Nanobody mutations against proteasome assembly chaperone 3

The target is proteasome assembly chaperone 3 from the Asgard group, possibly a single domain of it: MDAKNINDFDVETKTGSLRVRVMYLENGLIILLSDSSEFRLGNTAVSIPEGRGRNEPASTTLFSKAMDSTLARTLAERISSWTEKSCILVVSVKDFDRASTMGVMRALKQHLQQE
The starting design is a nanobody, numbered here sequentially from its first residue: EVQLVESGGGLVQPGGSLRLSCAASGGTTGIVAMGWFRQAPGKEREFVAAIYSYTGRTAYADSVKGRFTISADNSKNTAYLQMNSLKPEDTAVYYCAKLFNNKPEDWGQGTLVTVSS

The predicted pose of the binder on its target:
């Protein structure tokens, strides 16, 4: 696999370290978040960017916990909006909260919109 | 993959000072958690200091508290260890490491510090 299609970095939050993997596909992104050194399956959100007749992205999830689902969907929608690409976001973070989401959002925005 | 390069080691007299640097490359974000460790001849590698950039928290081994100061420049992905009032027992190879949840994951090659008359 070409290393330029996979970028890994870490984010420090109030509750600990998070590991991030960004995988660039021809037609979208897969982004993995983990609170351990290894990536795992977890709460998954899928989003698409704004389209014709829509001025907001759309998303759905594969998991049922309401609060975790809301934060994952929000993050995925923002990523799709920034990149104009469909996004699969996998969150394997125990007690993923608003503060952690904001920290990851800042790091991802900087990474994905690198000048 | 993160690469870590230490620099700043050398020979210094007791009571002297040195400043070690650890530059990280291969990542797209700044240094978030870095530690310094050291290994004296015939001894096991031991913790020296750590810094957590987001919170600004630092930690030190008891043997170096008050003499060593760890800092970071996130814009340069570099951590520093200012070592003052050096003693012969500080002689060791000093290693930096990237930390994840307080555990070292990636190591530099080491830089030798010798404190001798």
């Amino acid at each position: 696999m070409d290393a330029k299609n996979i970028n890994d970095f870490d984010v420090e939050t109030k509750t600990g370290s998070l590991r991030v993997r960004v995988m660039y596909l021809e037609n979208g992104l897969i982004i993995l978040l983990s609170d351990s050194s290894e990536f795992r399956l977890g709460n998954t959100a899928v989003s698409i960017p704004e389209g014709r007749g829509r001025n907001e992205p759309a998303s759905t999830t594969l998991f049922s916990k309401a609060m975790d689902s809301t934060l994952a969907r929000t993050l995925a929608e923002r990523i799709s909006s920034w990149t104009e690409k469909s996004c699969i976001l996998v969150v394997s973070v125990k007690d993923f909260d608003r503060a952690s989401t904001m920290g990851v959002m800042r790091a991802l925005k900087q990474h994905l919109q690198q000048e | 993959e993160v690469q870590l390069v230490e620099s700043g080691g050398g020979l210094v007299q007791p009571g002297g000072s040195l400043r070690l640097s650890c530059a990280a490359s291969g990542g797209t974000t700044g240094i978030v958690a870095m530690g310094w460790f050291r290994q004296a001849p015939g001894k096991e590698r031991e913790f020296v200091a750590a810094i957590y950039s987001y919170t600004g928290r630092t930690a030190y081994a008891d043997s170096v508290k008050g003499r060593f100061t760890i800092s970071a420049d996130n814009s340069k992905n570099t951590a520093y260890l200012q070592m003052n009032s050096l003693k012969p027992e500080d002689t060791a190879v000093y290693y930096c490491a990237k930390l994840f949840n307080n555990k070292p994951e990636d190591w530099g090659q080491g830089t030798l510090v010798t404190v001798s008359s």
Every structure and every binding outcome described here comes from a structure prediction model; none was measured in a laboratory.

1. Starting from the design above, which is the best design so far, what do the CDR3 mutations F100W and E105Y do together? The design ranks far lower, so neither is kept. In the best design so far, binder F100 packs against target D10, S17, L18, R19, D35 and S36, while binder E105 forms a salt bridge with target R19, although it also sits near the like-charged D10. With W100 and Y105 the model settles on no reliable placement. Tyrosine cannot replace the negative charge facing R19, which may be part of the problem, but the two mutations are not separated.

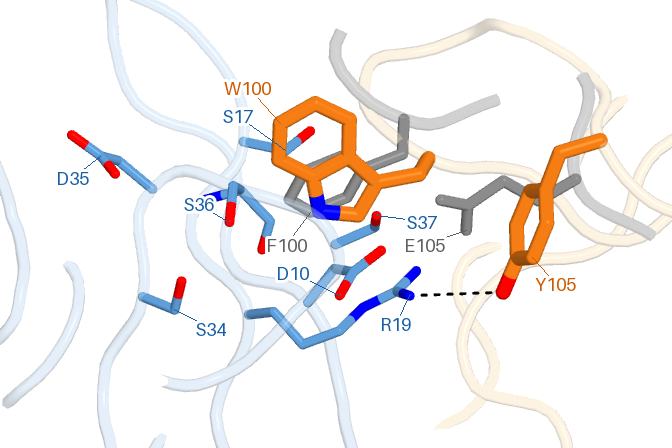
Close-up of F100W and E105Y near target D10, S17, R19 and D35, with the old side chains gray, the new ones orange and the target's residues blue. Dashes in these pictures mark polar contacts in a single prediction; the text follows the consensus of the predictions, so the two can differ.

2. What if the best design so far takes T29V and A33K in CDR1, along with F100H in CDR3? Predicted binding is much reduced, and all three are dropped. Before the change, T29 packs on target F9, A33 only grazes target E12, and F100 covers the same broad patch as before. The new model gives no trustworthy position for V29, K33 or H100. Histidine keeps a ring but is more polar than phenylalanine, so it may suit that patch less well. A lysine near acidic E12 sounds attractive, yet it does not rescue this combination.

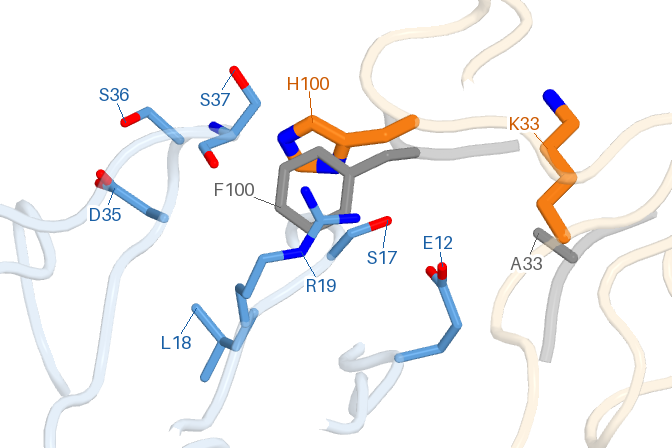
Close-up of A33K and F100H, with the variant laid onto the earlier design's pose, near target E12, S17, L18 and R19.

3. Could greasier side chains help, with T28I in CDR1 and F100L and E105L in CDR3? This design ranks far lower than the best so far, which stands. T28 had a hydrogen bond to target H111 and packed on it, F100 filled its patch, and E105 paired with R19. None of the three replacements is placed with confidence. Leucine at 105 has no charge to offer R19, and isoleucine at 28 has no polar group to offer H111, so lost polar partners are a plausible but unproven cause.

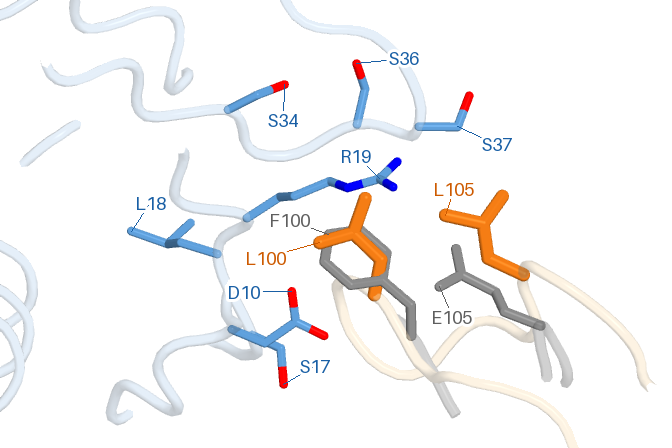
Close-up of F100L and E105L near target D10, S17, L18 and R19.

4. What happens when three neighbors in CDR3 change at once, through L99I, F100G and N101M? Predicted binding falls sharply, and the mutations are not carried forward. L99 had only slight contact with target E12. F100 supplied the wide packing, and N101 made a backbone hydrogen bond to target S17 while its side chain bonded to the backbone of S17 and D35. No dependable pose replaces these. Glycine has no side chain to fill the space left by phenylalanine, which probably hurts, though methionine also removes the polar group of N101.

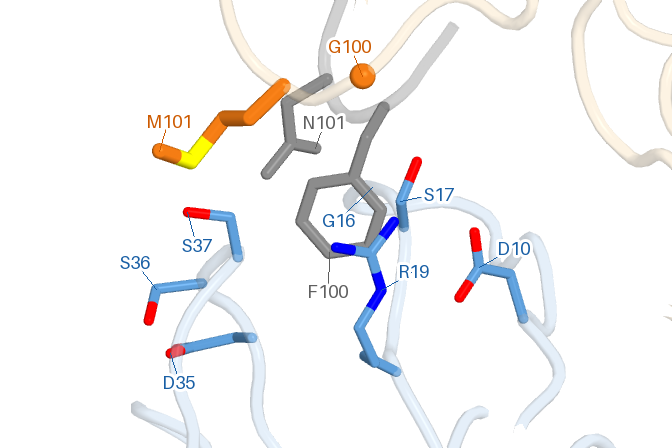
Close-up of F100G and N101M, with the variant laid onto the earlier design's pose, near target D10, S17, R19 and D35.

5. How does the best design so far respond to Y54K in CDR2 and K98S in CDR3? It ranks lower, though the drop is smaller than in the four designs above, and both mutations are discarded. Y54 packed on target E12; K98 formed a salt bridge with target D10 while lying close to the like-charged R19. The model cannot place either new residue reliably. Serine gives up the positive charge that paired with D10, a likely cost that lysine at 54 does not visibly repay.

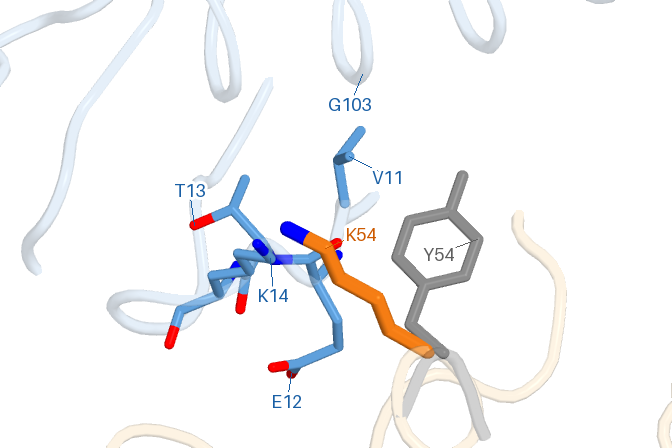
Close-up of Y54K, with the variant laid onto the earlier design's pose, near target V11, E12, T13 and K14.

6. Are Y54S in CDR2 and N101Q in CDR3 easier to accept? Not enough to be kept: predicted binding is again reduced, without the steepest kind of drop. Y54 had packed on target E12, and N101 had held S17 and D35 through hydrogen bonds. Neither S54 nor Q101 has a clear predicted position. Glutamine keeps the amide group of asparagine but is longer, so it may not reach the same partners in the same way; the smaller serine at 54 could contribute equally.

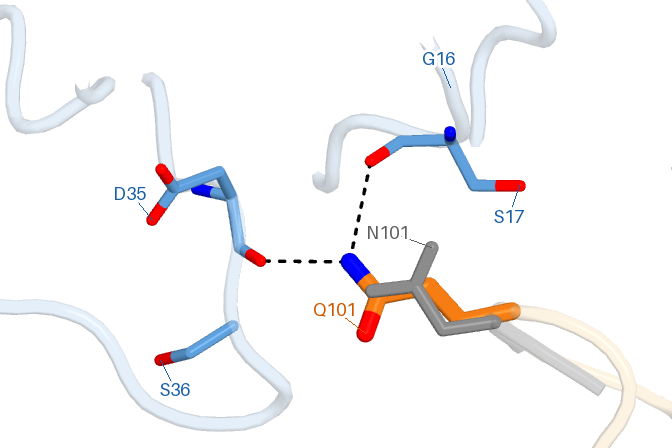
Close-up of N101Q near target G16, S17, D35 and S36.

7. What is the effect of V32F in CDR1 with F100N and N101Y in CDR3? The design ranks far lower, and the best so far is unchanged. V32 had packed on target E12, F100 on its strand-and-loop patch, and N101 had bonded to S17 and D35. Confidence in the pose disappears with all three replaced. Asparagine is small and polar where phenylalanine was large and greasy, a poor exchange in principle, and the added rings at 32 and 101 do not compensate.

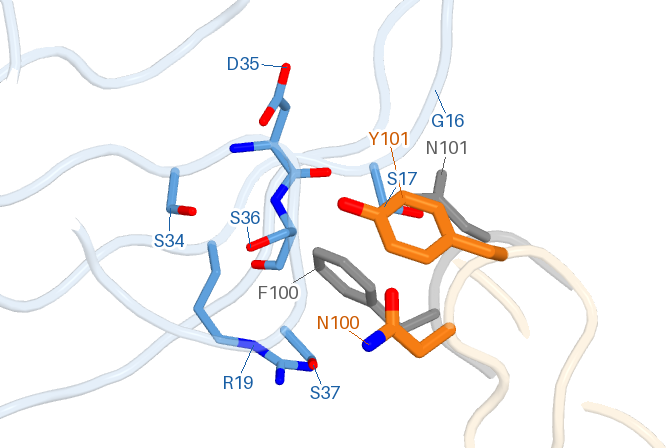
Close-up of F100N and N101Y, with the variant laid onto the earlier design's pose, near target S17, R19, D35 and S36.

8. Does F100 tolerate isoleucine, when F100I is paired with T28N in CDR1? Predicted binding is much weaker, so the pair is rejected. T28 had bonded to and packed on target H111, and F100 had packed from D10 across to S36. Afterward no placement is convincing for either residue. Isoleucine is greasy but lacks an aromatic ring, which suggests that greasiness alone may not be enough at 100; T28N still shares the blame.

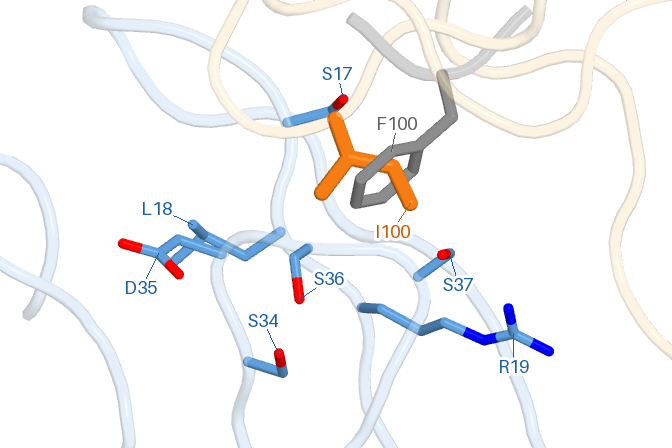
Close-up of F100I near target S17, L18, R19 and D35.

9. And if both central CDR3 residues become other polar ones, through F100Q and N101H? The result ranks far lower and is set aside. The packing of F100 and the hydrogen bonds of N101 to S17 and D35 have no reliable successors in the model. Glutamine is polar and has no ring, so it is expected to be a weak substitute for phenylalanine, while the share owed to histidine at 101 remains unknown.

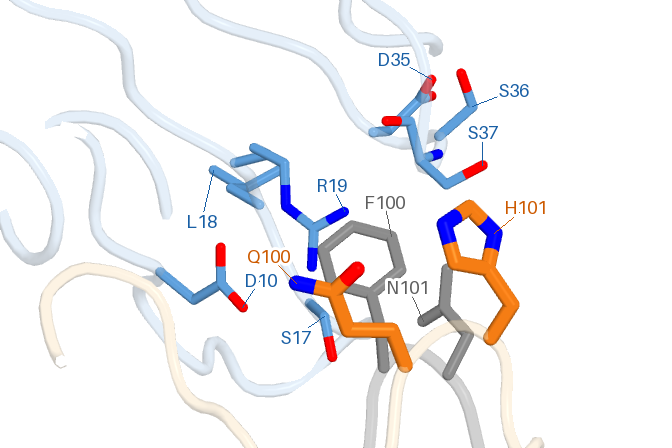
Close-up of F100Q and N101H, with the variant laid onto the earlier design's pose, near target D10, S17, R19 and D35.

10. What if CDR3 is left alone and the mutations are T29S and A33F in CDR1 and T55S in CDR2? This design ranks higher and becomes the best design so far. The binder shifts on the target. S29 now only brushes D8 and F9, where T29 packed on F9, and F33 lightly meets S17 instead of E12. S55 gains a backbone hydrogen bond and a further hydrogen bond to E12, where T55 had no lasting contact. Elsewhere, G30 forms a backbone-to-backbone hydrogen bond with D10, V32 packs on D10, and Y52 packs on G16, while N101 loses its backbone bond to S17. The new contacts around the shifted pose probably outweigh that loss, but no single mutation can claim the gain.

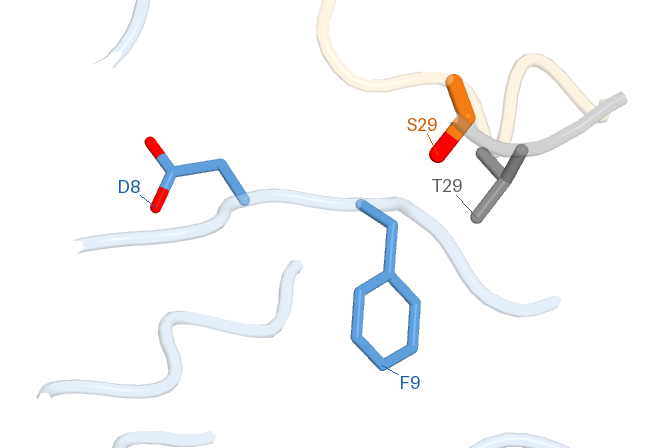
Close-up of T29S near target D8 and F9, with the old binder laid onto the new pose.

11. With those three mutations in place, what do R57L in CDR2 and F100M and N101M in CDR3 do? Predicted binding drops steeply, and they are not retained. R57 had a salt bridge with target E12, side-chain hydrogen bonds to the backbone of T13 and K14, and packing on K14. F100 now reached S37 as well, and the side chain of N101 still bonded to the backbone of S17 and D35. The variant has no believable pose. Leucine cannot carry the charge that paired with E12, one reasonable explanation among three changes.

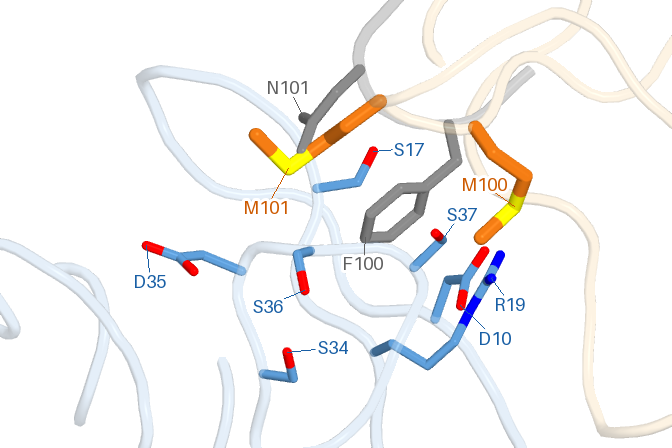
Close-up of F100M and N101M, with the variant laid onto the earlier design's pose, near target D10, S17, R19 and D35.

12. Can CDR2 take S53L together with Y54E? It can: the design ranks higher and is the new best so far. The contacts do not show why. L53 has no lasting contact where S53 touched E12 slightly, and E54 only skims E12, where Y54 had made a backbone hydrogen bond. V32 stops packing on E12, and S55 loses its backbone bond to it. Two acidic side chains close together would not normally be expected to help, so the source of the gain stays open.

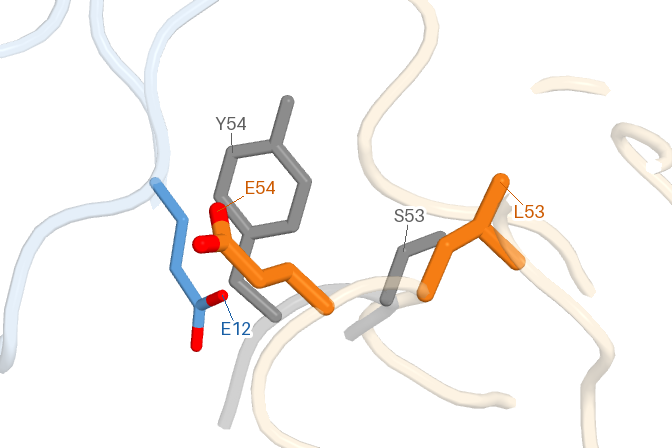
Close-up of S53L and Y54E near target E12.

13. What follows from G30A in CDR1 and E105T in CDR3? The design ranks far lower, leaving the best so far as it was. G30 had shared a backbone-to-backbone hydrogen bond with target D10, and E105 had its salt bridge with R19 despite lying near D10. Neither A30 nor T105 is confidently placed. Threonine removes the charge that paired with R19, a likely loss, but the extra bulk of alanine at 30 could matter too.

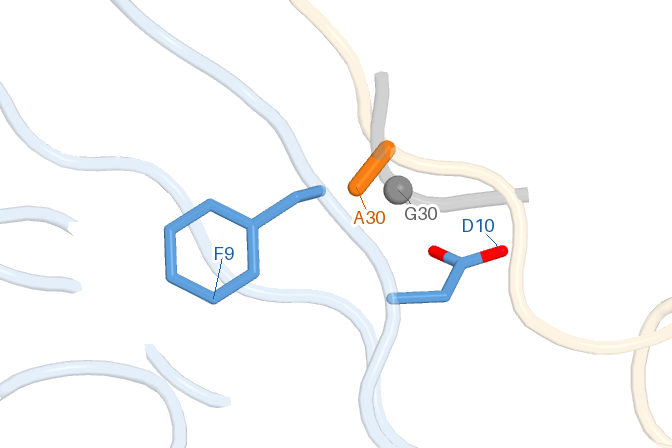
Close-up of G30A near target F9 and D10.

14. How does the best design so far fare with two CDR1 mutations, T28W and V32A? Its predicted binding is improved, and both mutations are carried forward. W28 has no steady target contact, just as T28 had none in this pose, and A32 still packs on D10 and V11 as V32 did. The differences lie elsewhere: F33 now packs on E12 and N101 regains its backbone bond to S17, while Y52 leaves G16, S55 loses its hydrogen bond to E12, and R57 loses its salt bridge there. With contacts both won and lost, the improvement is only partly explained.

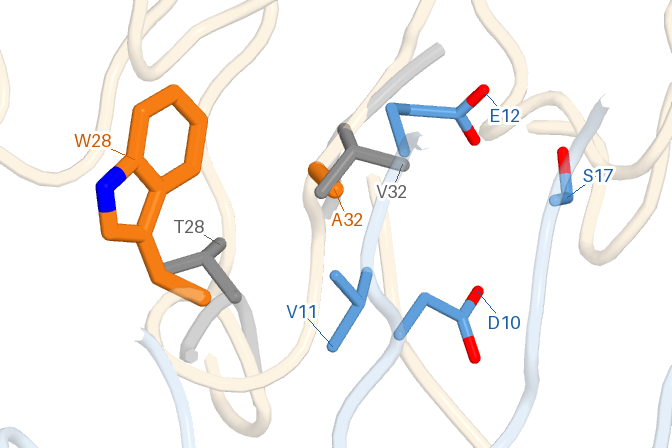
Close-up of T28W and V32A near target D10, V11, E12 and S17.

15. Would gentler CDR3 changes, N101S and E105D, be accepted? No: the design ranks far lower, and both are dropped. Yet much of the interface survives in the model. S101 keeps the backbone bond to S17 and a side-chain bond to the backbone of S17, but loses the one to D35 and the packing on S17. D105 keeps the salt bridge with R19, K98 gains one with D10, and F100 no longer packs on S37. Both new side chains are shorter, which may loosen the fit, but these modest losses do not fully account for so large a fall.

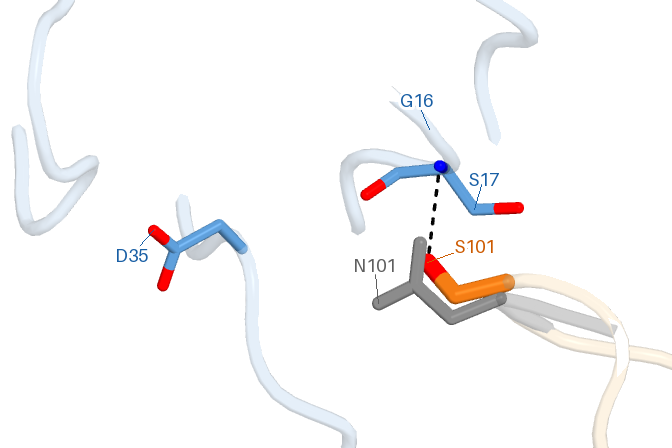
Close-up of N101S near target G16, S17 and D35.

16. Finally, what if A32V in CDR1 restores the earlier valine while F100A shortens CDR3's aromatic residue? Predicted binding is far weaker, and the best design so far stands. A32 had packed on D10 and V11, and F100 on D10, S17, L18, R19, D35, S36 and S37. The model offers no secure pose for either replacement. Since valine was present at 32 in earlier best designs, the loss of the large ring at 100 is the likelier cause, though the pair was not split.

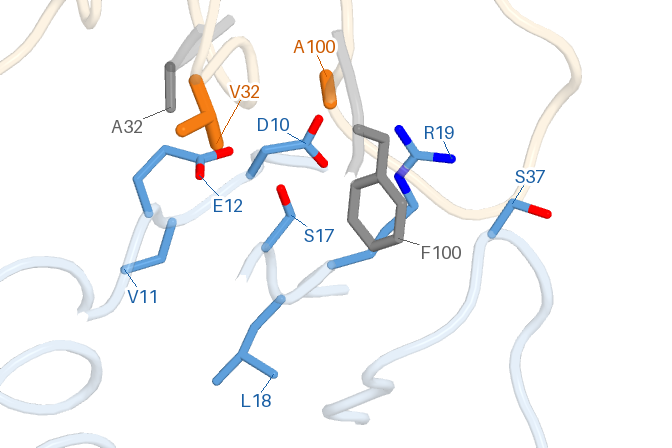
Close-up of A32V and F100A, with the variant laid onto the earlier design's pose, near target D10, V11, S17 and R19.

The overall best is the design from the fourteenth question, which carries T28W, T29S, V32A, A33F, S53L, Y54E and T55S. It ranks far higher than the starting design, with a moderately confident predicted interface: EVQLVESGGGLVQPGGSLRLSCAASGGWSGIAFMGWFRQAPGKEREFVAAIYLESGRTAYADSVKGRFTISADNSKNTAYLQMNSLKPEDTAVYYCAKLFNNKPEDWGQGTLVTVSS

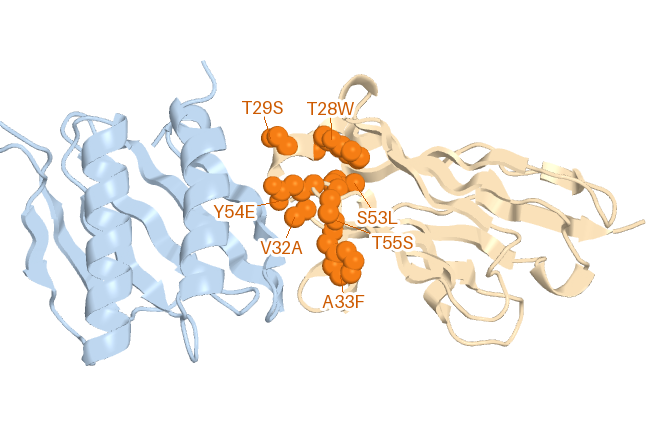
The whole final complex, with the target pale blue, the binder pale orange and the side chains that differ from the start shown as orange spheres.

What does this target want from a binder? The predictions favor keeping phenylalanine at 100, where it packs over the S17, L18 and R19 strand and the D35 to S37 loop. Nine replacements, large and small, greasy and polar, all rank far lower, although each came with other mutations. They also favor asparagine at 101, bonded to S17 and D35, and glutamate at 105, paired with R19. Every change tried at either position lowers the ranking, again never alone. Lysine at 98, glycine at 30 and arginine at 57 are sensible to keep, on the thinner evidence of one combined design each.

CDR1 and CDR2 leave more room. Small alanine at 32 beside D10 and V11, phenylalanine at 33 against E12, and serine at 29 and 55 all belong to designs that rank higher. So does glutamate at 54, which in the final model forms a salt bridge with R106, whereas lysine and serine there appear only in designs that rank lower. W28 and L53 come with gains but showed no steady contact when introduced, so their value is uncertain. The advice the predictions support is to avoid disturbing the CDR3 core and to explore the surrounding loops, remembering that whether any of these designs truly binds is unknown.